The binder covered a surface of the DUF2505 domain-containing protein from Pseudomonas where a helix lay beside a β-strand. Exposed hydrophobic side chains ran through this patch, with acidic residues around it.

The target had this sequence: MKVNLEHKYNVDVDSLFALFQDPEFIIERYLETGSPSASLLELSDDDGVVIRVERVVEVDVPAFLGKFMQPTTQVLQTEHWHGEPGGPYINDMQVEIKGTPVKLHLTMQLLARGKGCVNLVEIDTKCGIPLIGSKIADFVARDAERTANLEYDFIKSYLKRK

The starting design, an 88-residue minibinder, had this one: LSPVVLIRLEYARRMVSKHVKSPARRRRLLALVDEFEAAVRAGVRGFSVELDYDHSLYGERRATLTIEEGGKVKLLVEILRRRPRRRQ

Computed backbone of the complex, before any changes:
């Protein structure tokens, strides 16, 4: 299951990249968009920028998926960013949903656009369980899309406060 | 210093300045961040500082700044205690 999003911002691309690496923003973003807890396990720059976050999520799991997914689960996400001033900045993000066989991968491209910038997001979700795996992947992809759009709204609000 | 190292140092100073209420403890923790920055600039390896603070909205946290033996500089921020939040 693949989903594509385009998120536009009124700040330059370097400012948006700096925000995505700000530990205060990283943690607050998740706590303010539905995660009961979030911890920054790593922010480092050894070959590109690495960001690892562990968080708890609460998901309204459909009854027919209740045997395969817990309503409260841990997510471990790992981001690898590369790029130079002026962009583009590329993020490869792997998301582990603990206790599931779901493969969730996001890519982000931060591109300069006039006075502002755009984030091109691709959500790629796979689940290899026979018969039910496509339905699980669809549910996870739609929830990731919903969450990404909530984060977009939060980011726009956050930028106004700066 | 790299821009990402500077972001981590600025974050540490901001959290200590905003959320550590005791002036003596605040000064001590800011001095640890200064010591960490000096260690990075001097090429020190295998060095760590821990900065405990009580975030007014989110509760008790620990920020750990580390220079690994291989020279990698990293930040870890963990939850020590959640602050109760009002929810529906």
């Amino acid at each position: 299951m693949k989903v594509n999003l385009e998120h536009k911002y009124n700040v330059d691309v370097d400012s948006l990249f700096a925000l995505f690496q700000d530990p205060e923003f990283i943690i607050e973003r998740y706590l303010e968009t539905g995660s009961p807890s979030a911890s920054l396990l790593e922010l480092s720059d050894d070959d590109g920028v690495v960001i690892r976050v562990e968080r708890v999520v609460e998901v309204d799991v459909p009854a027919f998926l209740g045997k395969f997914m817990q309503p409260t689960t841990q997510v471990l996400q790992t981001e690898h960013w590369h790029g130079e001033p002026g962009g583009p900045y590329i993020n490869d993000m792997q998301v582990e949903i603990k206790g599931t066989p779901v493969k969730l991968h996001l890519t982000m491209q931060l591109l300069a656009r006039g006075k502002g910038c755009v984030n091109l997001v691709e959500i790629d979700t796979k689940c290899g369980i026979p018969l039910i795996g496509s339905k699980i992947a669809d549910f996870v992809a739609r929830d990731a899309e919903r969450t990404a759009n909530l984060e977009y709204d939060f980011i726009k609000s956050y930028l106004k406060r700066k | 210093l790299s821009p990402v190292v500077l972001i981590r140092l600025e974050y540490a100073r901001r959290m200590v300045s905003k959320h550590v209420k005791s002036p003596a403890r605040r000064r001590r923790l800011l001095a640890l961040v200064d010591e960490f920055e000096a260690a990075v600039r001097a090429g020190v390896r295998g060095f760590s500082v821990e900065l405990d603070y009580d975030h007014s909205l989110y509760g008790e946290r620990r920020a750990t700044l580390t220079i690994e033996e291989g020279g990698k500089v990293k930040l870890l921020v963990e939850i020590l205690r959640r602050r109760p939040r009002r929810r529906q």

The binder's first helix lay across the target's Gln21 to Glu24 and Leu43 to Asp45, while its third strand formed backbone hydrogen bonds with target Leu40 and Leu43. All structures and outcomes described here were computed, and no affinity was measured. Each mutant carried one binder substitution and was compared with the best design so far.

The first mutant changed arginine 61 to proline in the binder's second strand, where the arginine had grazed target Ile27, Leu31 and Ala38. It was a much poorer predicted binder and was set aside. The complex could not be modelled with confidence. Proline has no backbone amide hydrogen and fits most strand positions badly, so it probably disturbed the binder's own sheet.

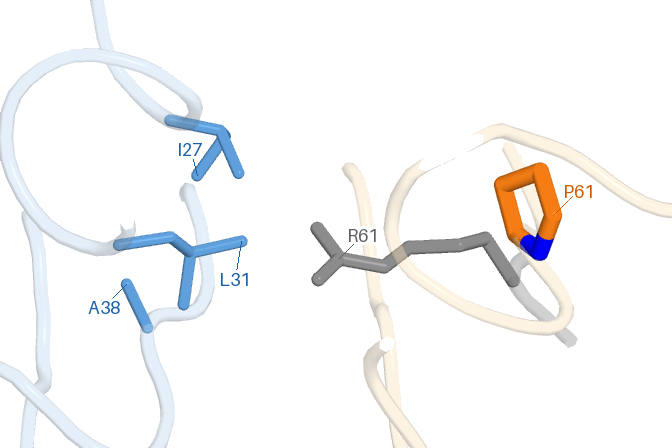
Arginine 61 to proline near target Ile27, Leu31 and Ala38, with the old side chain gray, the new one orange and target residues blue. Here and below, any dashes link polar atoms that lie close in one sampled model; some don't hold up in repeat predictions, and the text doesn't count them.

In the first helix, methionine 15 to isoleucine replaced a side chain that rested against target Glu24. Predicted binding was essentially unchanged, and methionine stayed. Isoleucine made the same contact, while the binder's His19 gained a hydrogen bond to Glu24 and its Arg14 lost a salt bridge there. Such gains and losses may have cancelled.

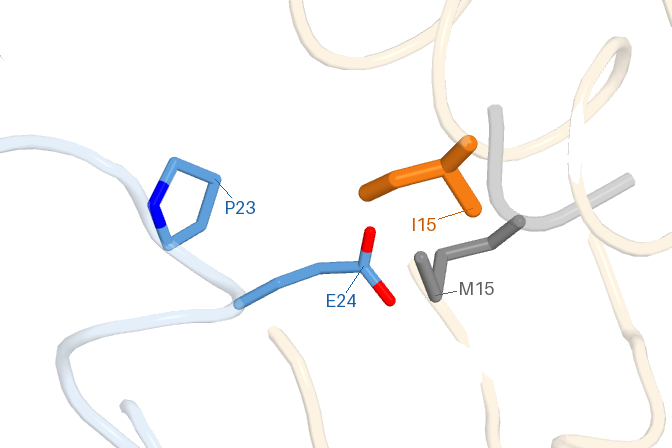
Methionine 15 to isoleucine, with target Pro23 and Glu24.

Leucine 76 to lysine altered a third-strand residue that lay against target Leu41. This gave a better predicted binder, which became the best design so far. Lysine kept the contact, as its long hydrocarbon stem allows. Its charged tip may have suited the solvent and the acidic target, although no new salt bridge appeared.

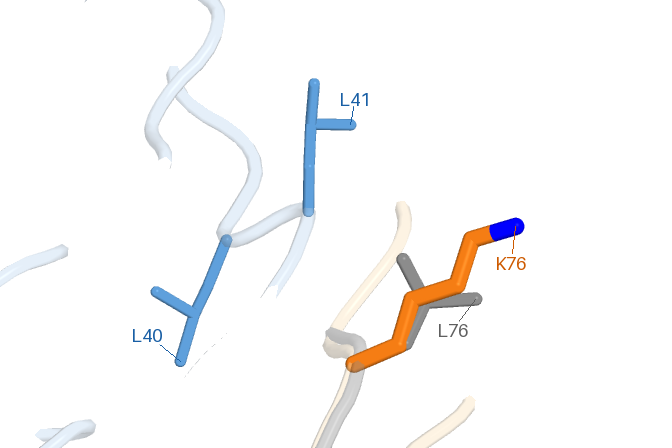
Leucine 76 to lysine, with target Leu40 and Leu41.

Next door, leucine 75 to methionine changed a residue nestled among target Pro23, Leu40 and Leu43. The mutant was a poorer predicted binder and was dropped. Methionine preserved the backbone hydrogen bond with Leu43 and still reached Pro23, but lost its side-chain packing with both leucines. Branched leucine probably filled this hydrophobic site more snugly.

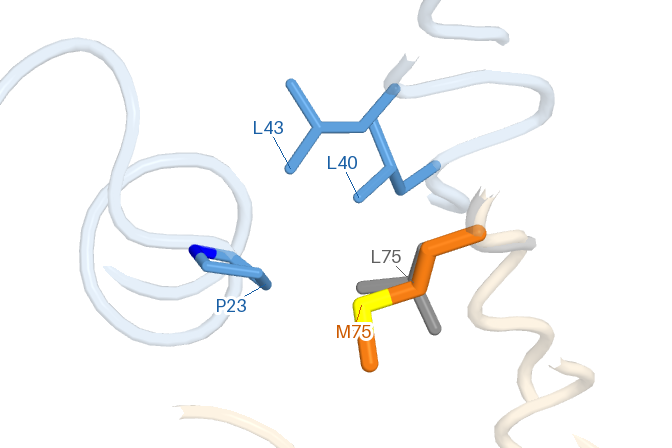
Leucine 75 to methionine, with target Pro23, Leu40 and Leu43.

Near the binder's amino terminus, serine 2 to asparagine replaced a hydrogen-bond partner of target Asp45. The prediction hardly moved, so serine was retained. Asparagine also bonded to Asp45, suggesting that either small polar residue could serve.

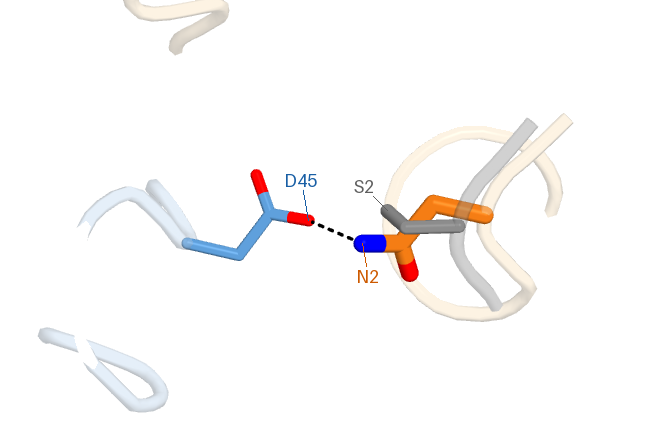
Serine 2 to asparagine, with target Asp45.

Arginine 14 to tyrosine altered the first helix where it formed salt bridges with target Asp22 and Glu24. A much poorer predicted binder resulted, and it was discarded. Tyrosine only brushed Glu24, and the binder's Lys18 lost its own bridge to that residue. A neutral ring apparently could not replace a long, positive side chain beside these carboxylates.

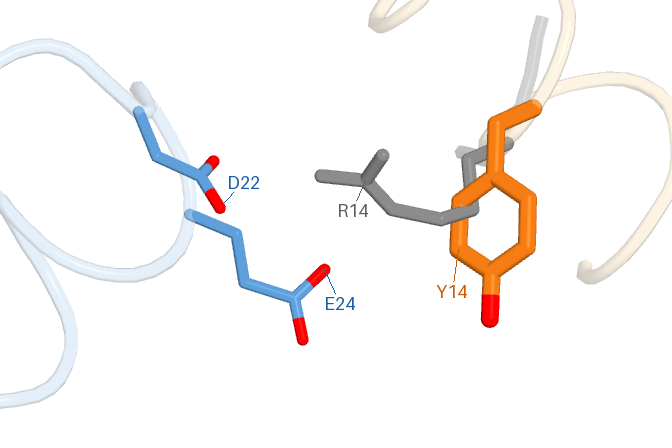
Arginine 14 to tyrosine, with target Asp22 and Glu24.

In the binder's tail, arginine 86 to asparagine changed a residue with no lasting hold on the target. The mutant was neither a better nor a poorer predicted binder, and was not kept. Asparagine made no lasting contact either, consistent with a position outside the interface.

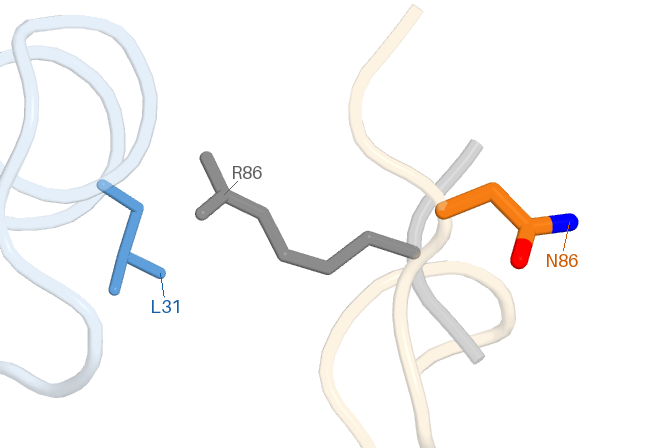
Arginine 86 to asparagine, with target Leu31.

Arginine 82 to glutamate reversed a charge in the third strand, where the arginine had hydrogen-bonded to target Ser37. This mutant was a better predicted binder and was carried forward together with Lys76. Glutamate only skimmed target Pro36, Ser37 and Ala38. Elsewhere, the binder's Arg85 settled against target Leu31, and its Arg61 gave up a hydrogen bond to the backbone of target Ala38. The contacts did not clearly explain the gain, though a negative charge may have eased repulsion within the arginine-rich tail.

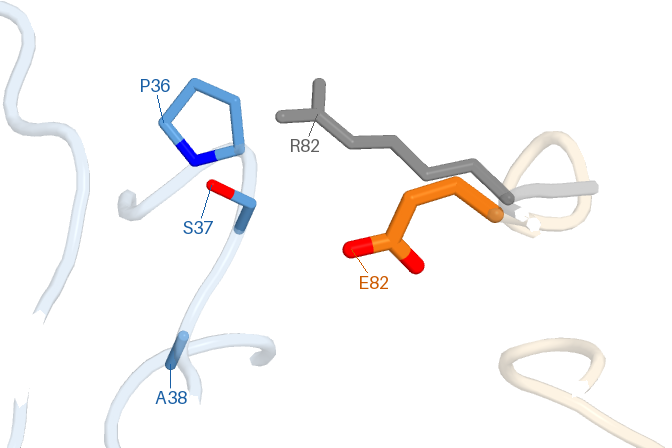
Arginine 82 to glutamate, with target Pro36, Ser37 and Ala38.

Glutamate 10 to aspartate shortened a first-helix side chain that had no persistent partner on the target. Predicted binding stayed about level, and glutamate remained. Aspartate likewise found no partner. The binder's Arg85 slipped off target Leu31 at no evident cost, which cast doubt on that contact as the source of the previous gain.

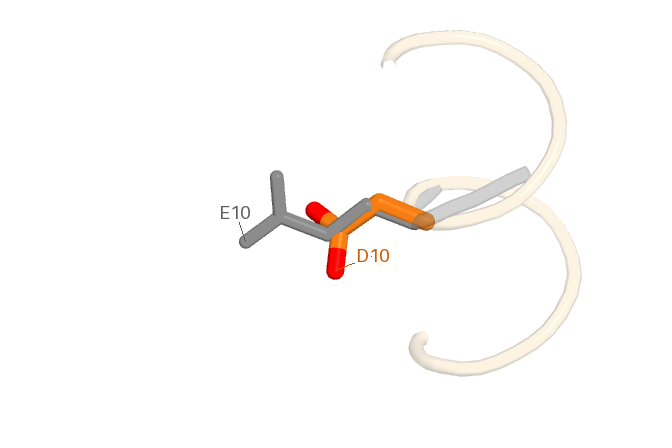
Arginine 14's neighbor in the helix was changed in this close-up of glutamate 10 to aspartate, with no target residue near enough to draw.

Arginine 14 to glutamate placed an acid at the position that bridged to target Asp22 and Glu24. It produced a poorer predicted binder and was rejected. The new carboxylate sat close to Glu24, and the binder's Met15 and Lys18 both lost their contacts with that residue. Attraction had probably given way to repulsion, although the setback was smaller than with tyrosine, so charge alone did not set its size.

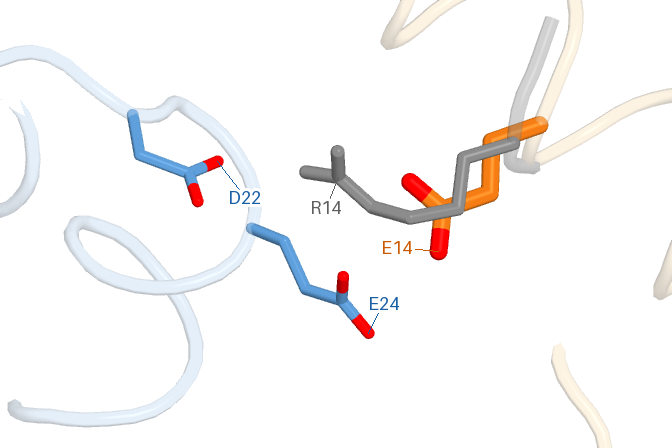
Arginine 14 to glutamate, with target Asp22 and Glu24.

Isoleucine 79 to phenylalanine enlarged a third-strand residue that leaned on target Ser37. The outcome was a much poorer predicted binder, so isoleucine stayed. Phenylalanine kept the Ser37 contact and also reached target Leu31, yet the extra contact did not signal a better fit. The ring may have been too bulky here, or the strand may have preferred a β-branched residue.

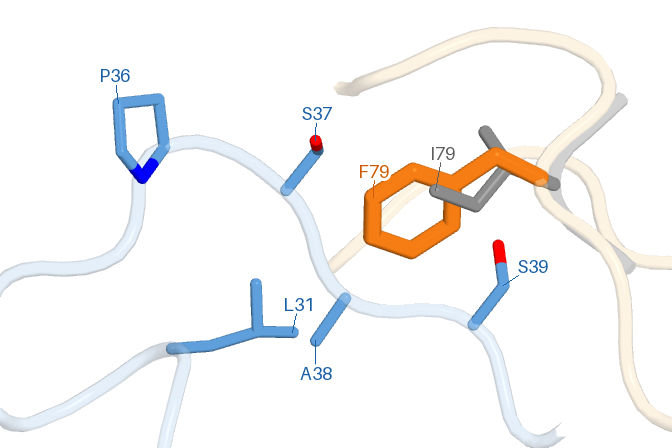
Isoleucine 79 to phenylalanine, with target Leu31 and Pro36 through Ser39.

With arginine 61 to asparagine, the second strand exchanged a side chain that now only grazed target Leu31. This was a poorer predicted binder, and it was not pursued. Asparagine made no stable contact, and the binder's Ile79 parted from target Ser37. Both proline and asparagine are short and less suited to strands than arginine, so Arg61 may have mattered for supporting the sheet more than for its light touch on the target.

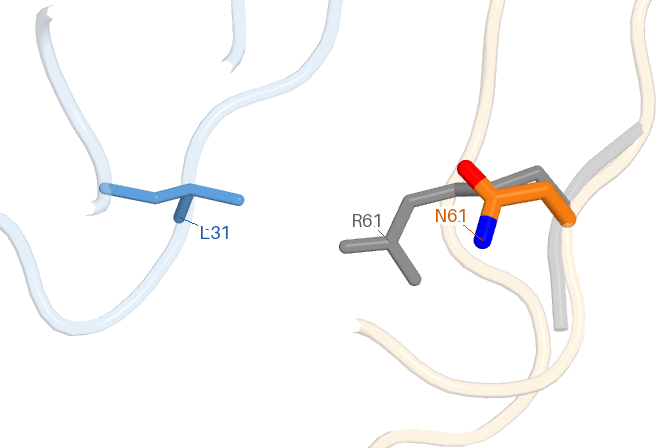
Arginine 61 to asparagine, with target Leu31.

Arginine 14 to histidine put an imidazole ring in place of the group that paired with target Asp22 and Glu24. Compared with the best design so far, it was a poorer predicted binder and was left behind. Histidine made only glancing contact with Glu24, and the bridge from binder Lys18 disappeared as well. Being shorter and mostly uncharged at neutral pH, it presumably could not engage the acids.

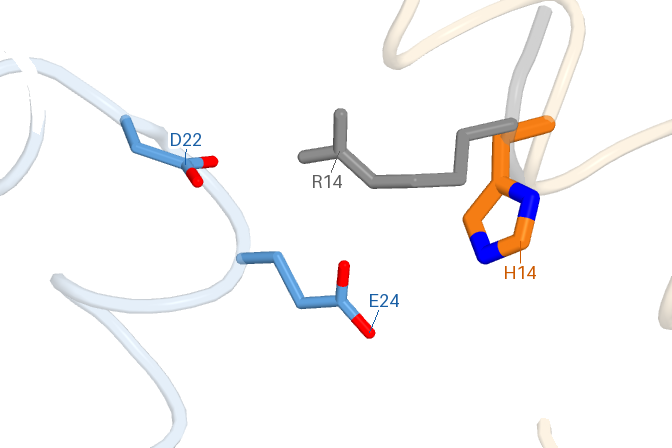
Arginine 14 to histidine, with target Asp22 and Glu24.

Arginine 14 to leucine set a hydrophobic residue opposite the same target partners, Asp22 and Glu24. It proved a much poorer predicted binder, and arginine was retained. Leucine scarcely reached Glu24, and the binder's Tyr58 lost contact with target Glu28. Leucine favors helices, so the likely problem was the loss of the salt bridges, which every substitution at this position shared.

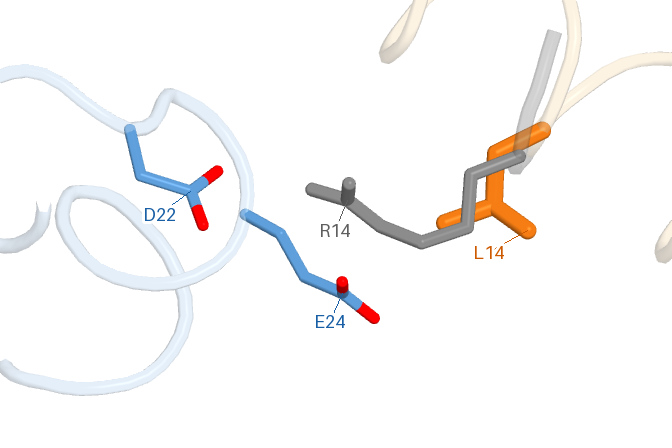
Arginine 14 to leucine, with target Asp22 and Glu24.

Arginine 8 to glutamine changed a first-helix residue that lay against target Leu43, hydrogen-bonded to its backbone and formed a salt bridge with target Asp45. The mutant was a better predicted binder and became the best design so far. Glutamine kept both interactions with Leu43 but lost the bridge. The binder's Ser2 also let go of Asp45, while its Val4 gained contact with target Ser44. The smaller side chain may have let the helix sit more comfortably, with the bonds to Asp45 contributing little.

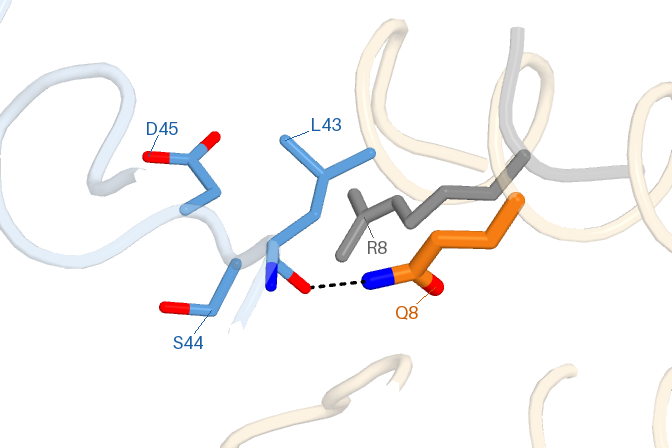
Arginine 8 to glutamine, with target Leu43, Ser44 and Asp45.

Lysine 72 to asparagine replaced a third-strand residue that formed a salt bridge with target Glu42 and rested on target Ser44 and Asp46. A poorer predicted binder emerged, and lysine was kept. Asparagine had no lasting contact, and the binder adopted a different pose. The long, positive side chain had probably helped to hold this end of the strand in place.

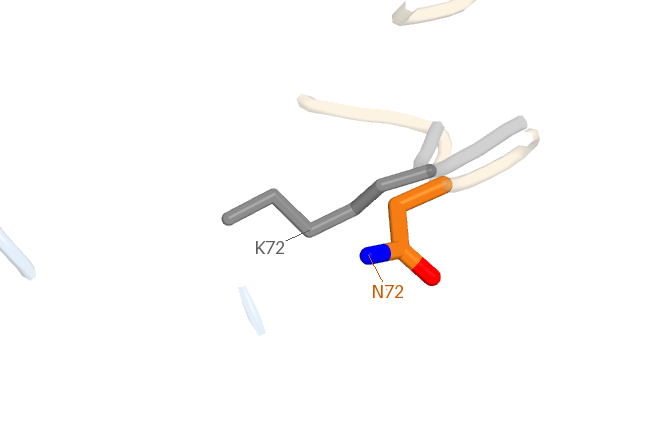
Lysine 72 to asparagine, with the old binder laid onto the new pose and no target residue near enough to draw.

The best design overall combined leucine 76 to lysine, arginine 82 to glutamate and arginine 8 to glutamine. It was a much better predicted binder than the starting design, and its interface was modelled with confidence.

Its sequence was: LSPVVLIQLEYARRMVSKHVKSPARRRRLLALVDEFEAAVRAGVRGFSVELDYDHSLYGERRATLTIEEGGKVKLKVEILRERPRRRQ

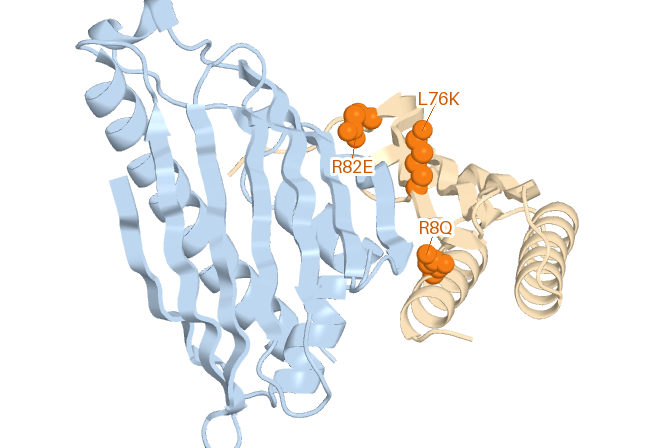
The final complex, with the target pale blue, the binder pale orange and the side chains that differ from the start as orange spheres.

For this target, the predictions favored a binder strand paired with the backbone of target Leu40 and Leu43 and carrying compact, branched hydrophobic residues. Binder Leu75 suited the site among target Pro23, Leu40 and Leu43 better than methionine, and binder Ile79 suited target Ser37 far better than phenylalanine. The binder's Val4, Tyr11, Tyr58 and Val77 also lined the interface, but were never varied.

Around this center, the predictions favored long, positive side chains at particular acids: binder Arg14 opposite target Asp22 and Glu24, and binder Lys72 opposite target Glu42. Positive charge was not preferred everywhere, since glutamine did better than arginine at binder position 8, as did glutamate at 82, although lysine was preferred to leucine at 76. Binder positions 2, 10, 15 and 86 tolerated the substitutions tried. The changes to avoid were removing the positive charge at 14 or 72, loosening the packing at 75, placing a bulky ring at 79, and putting asparagine or especially proline at 61.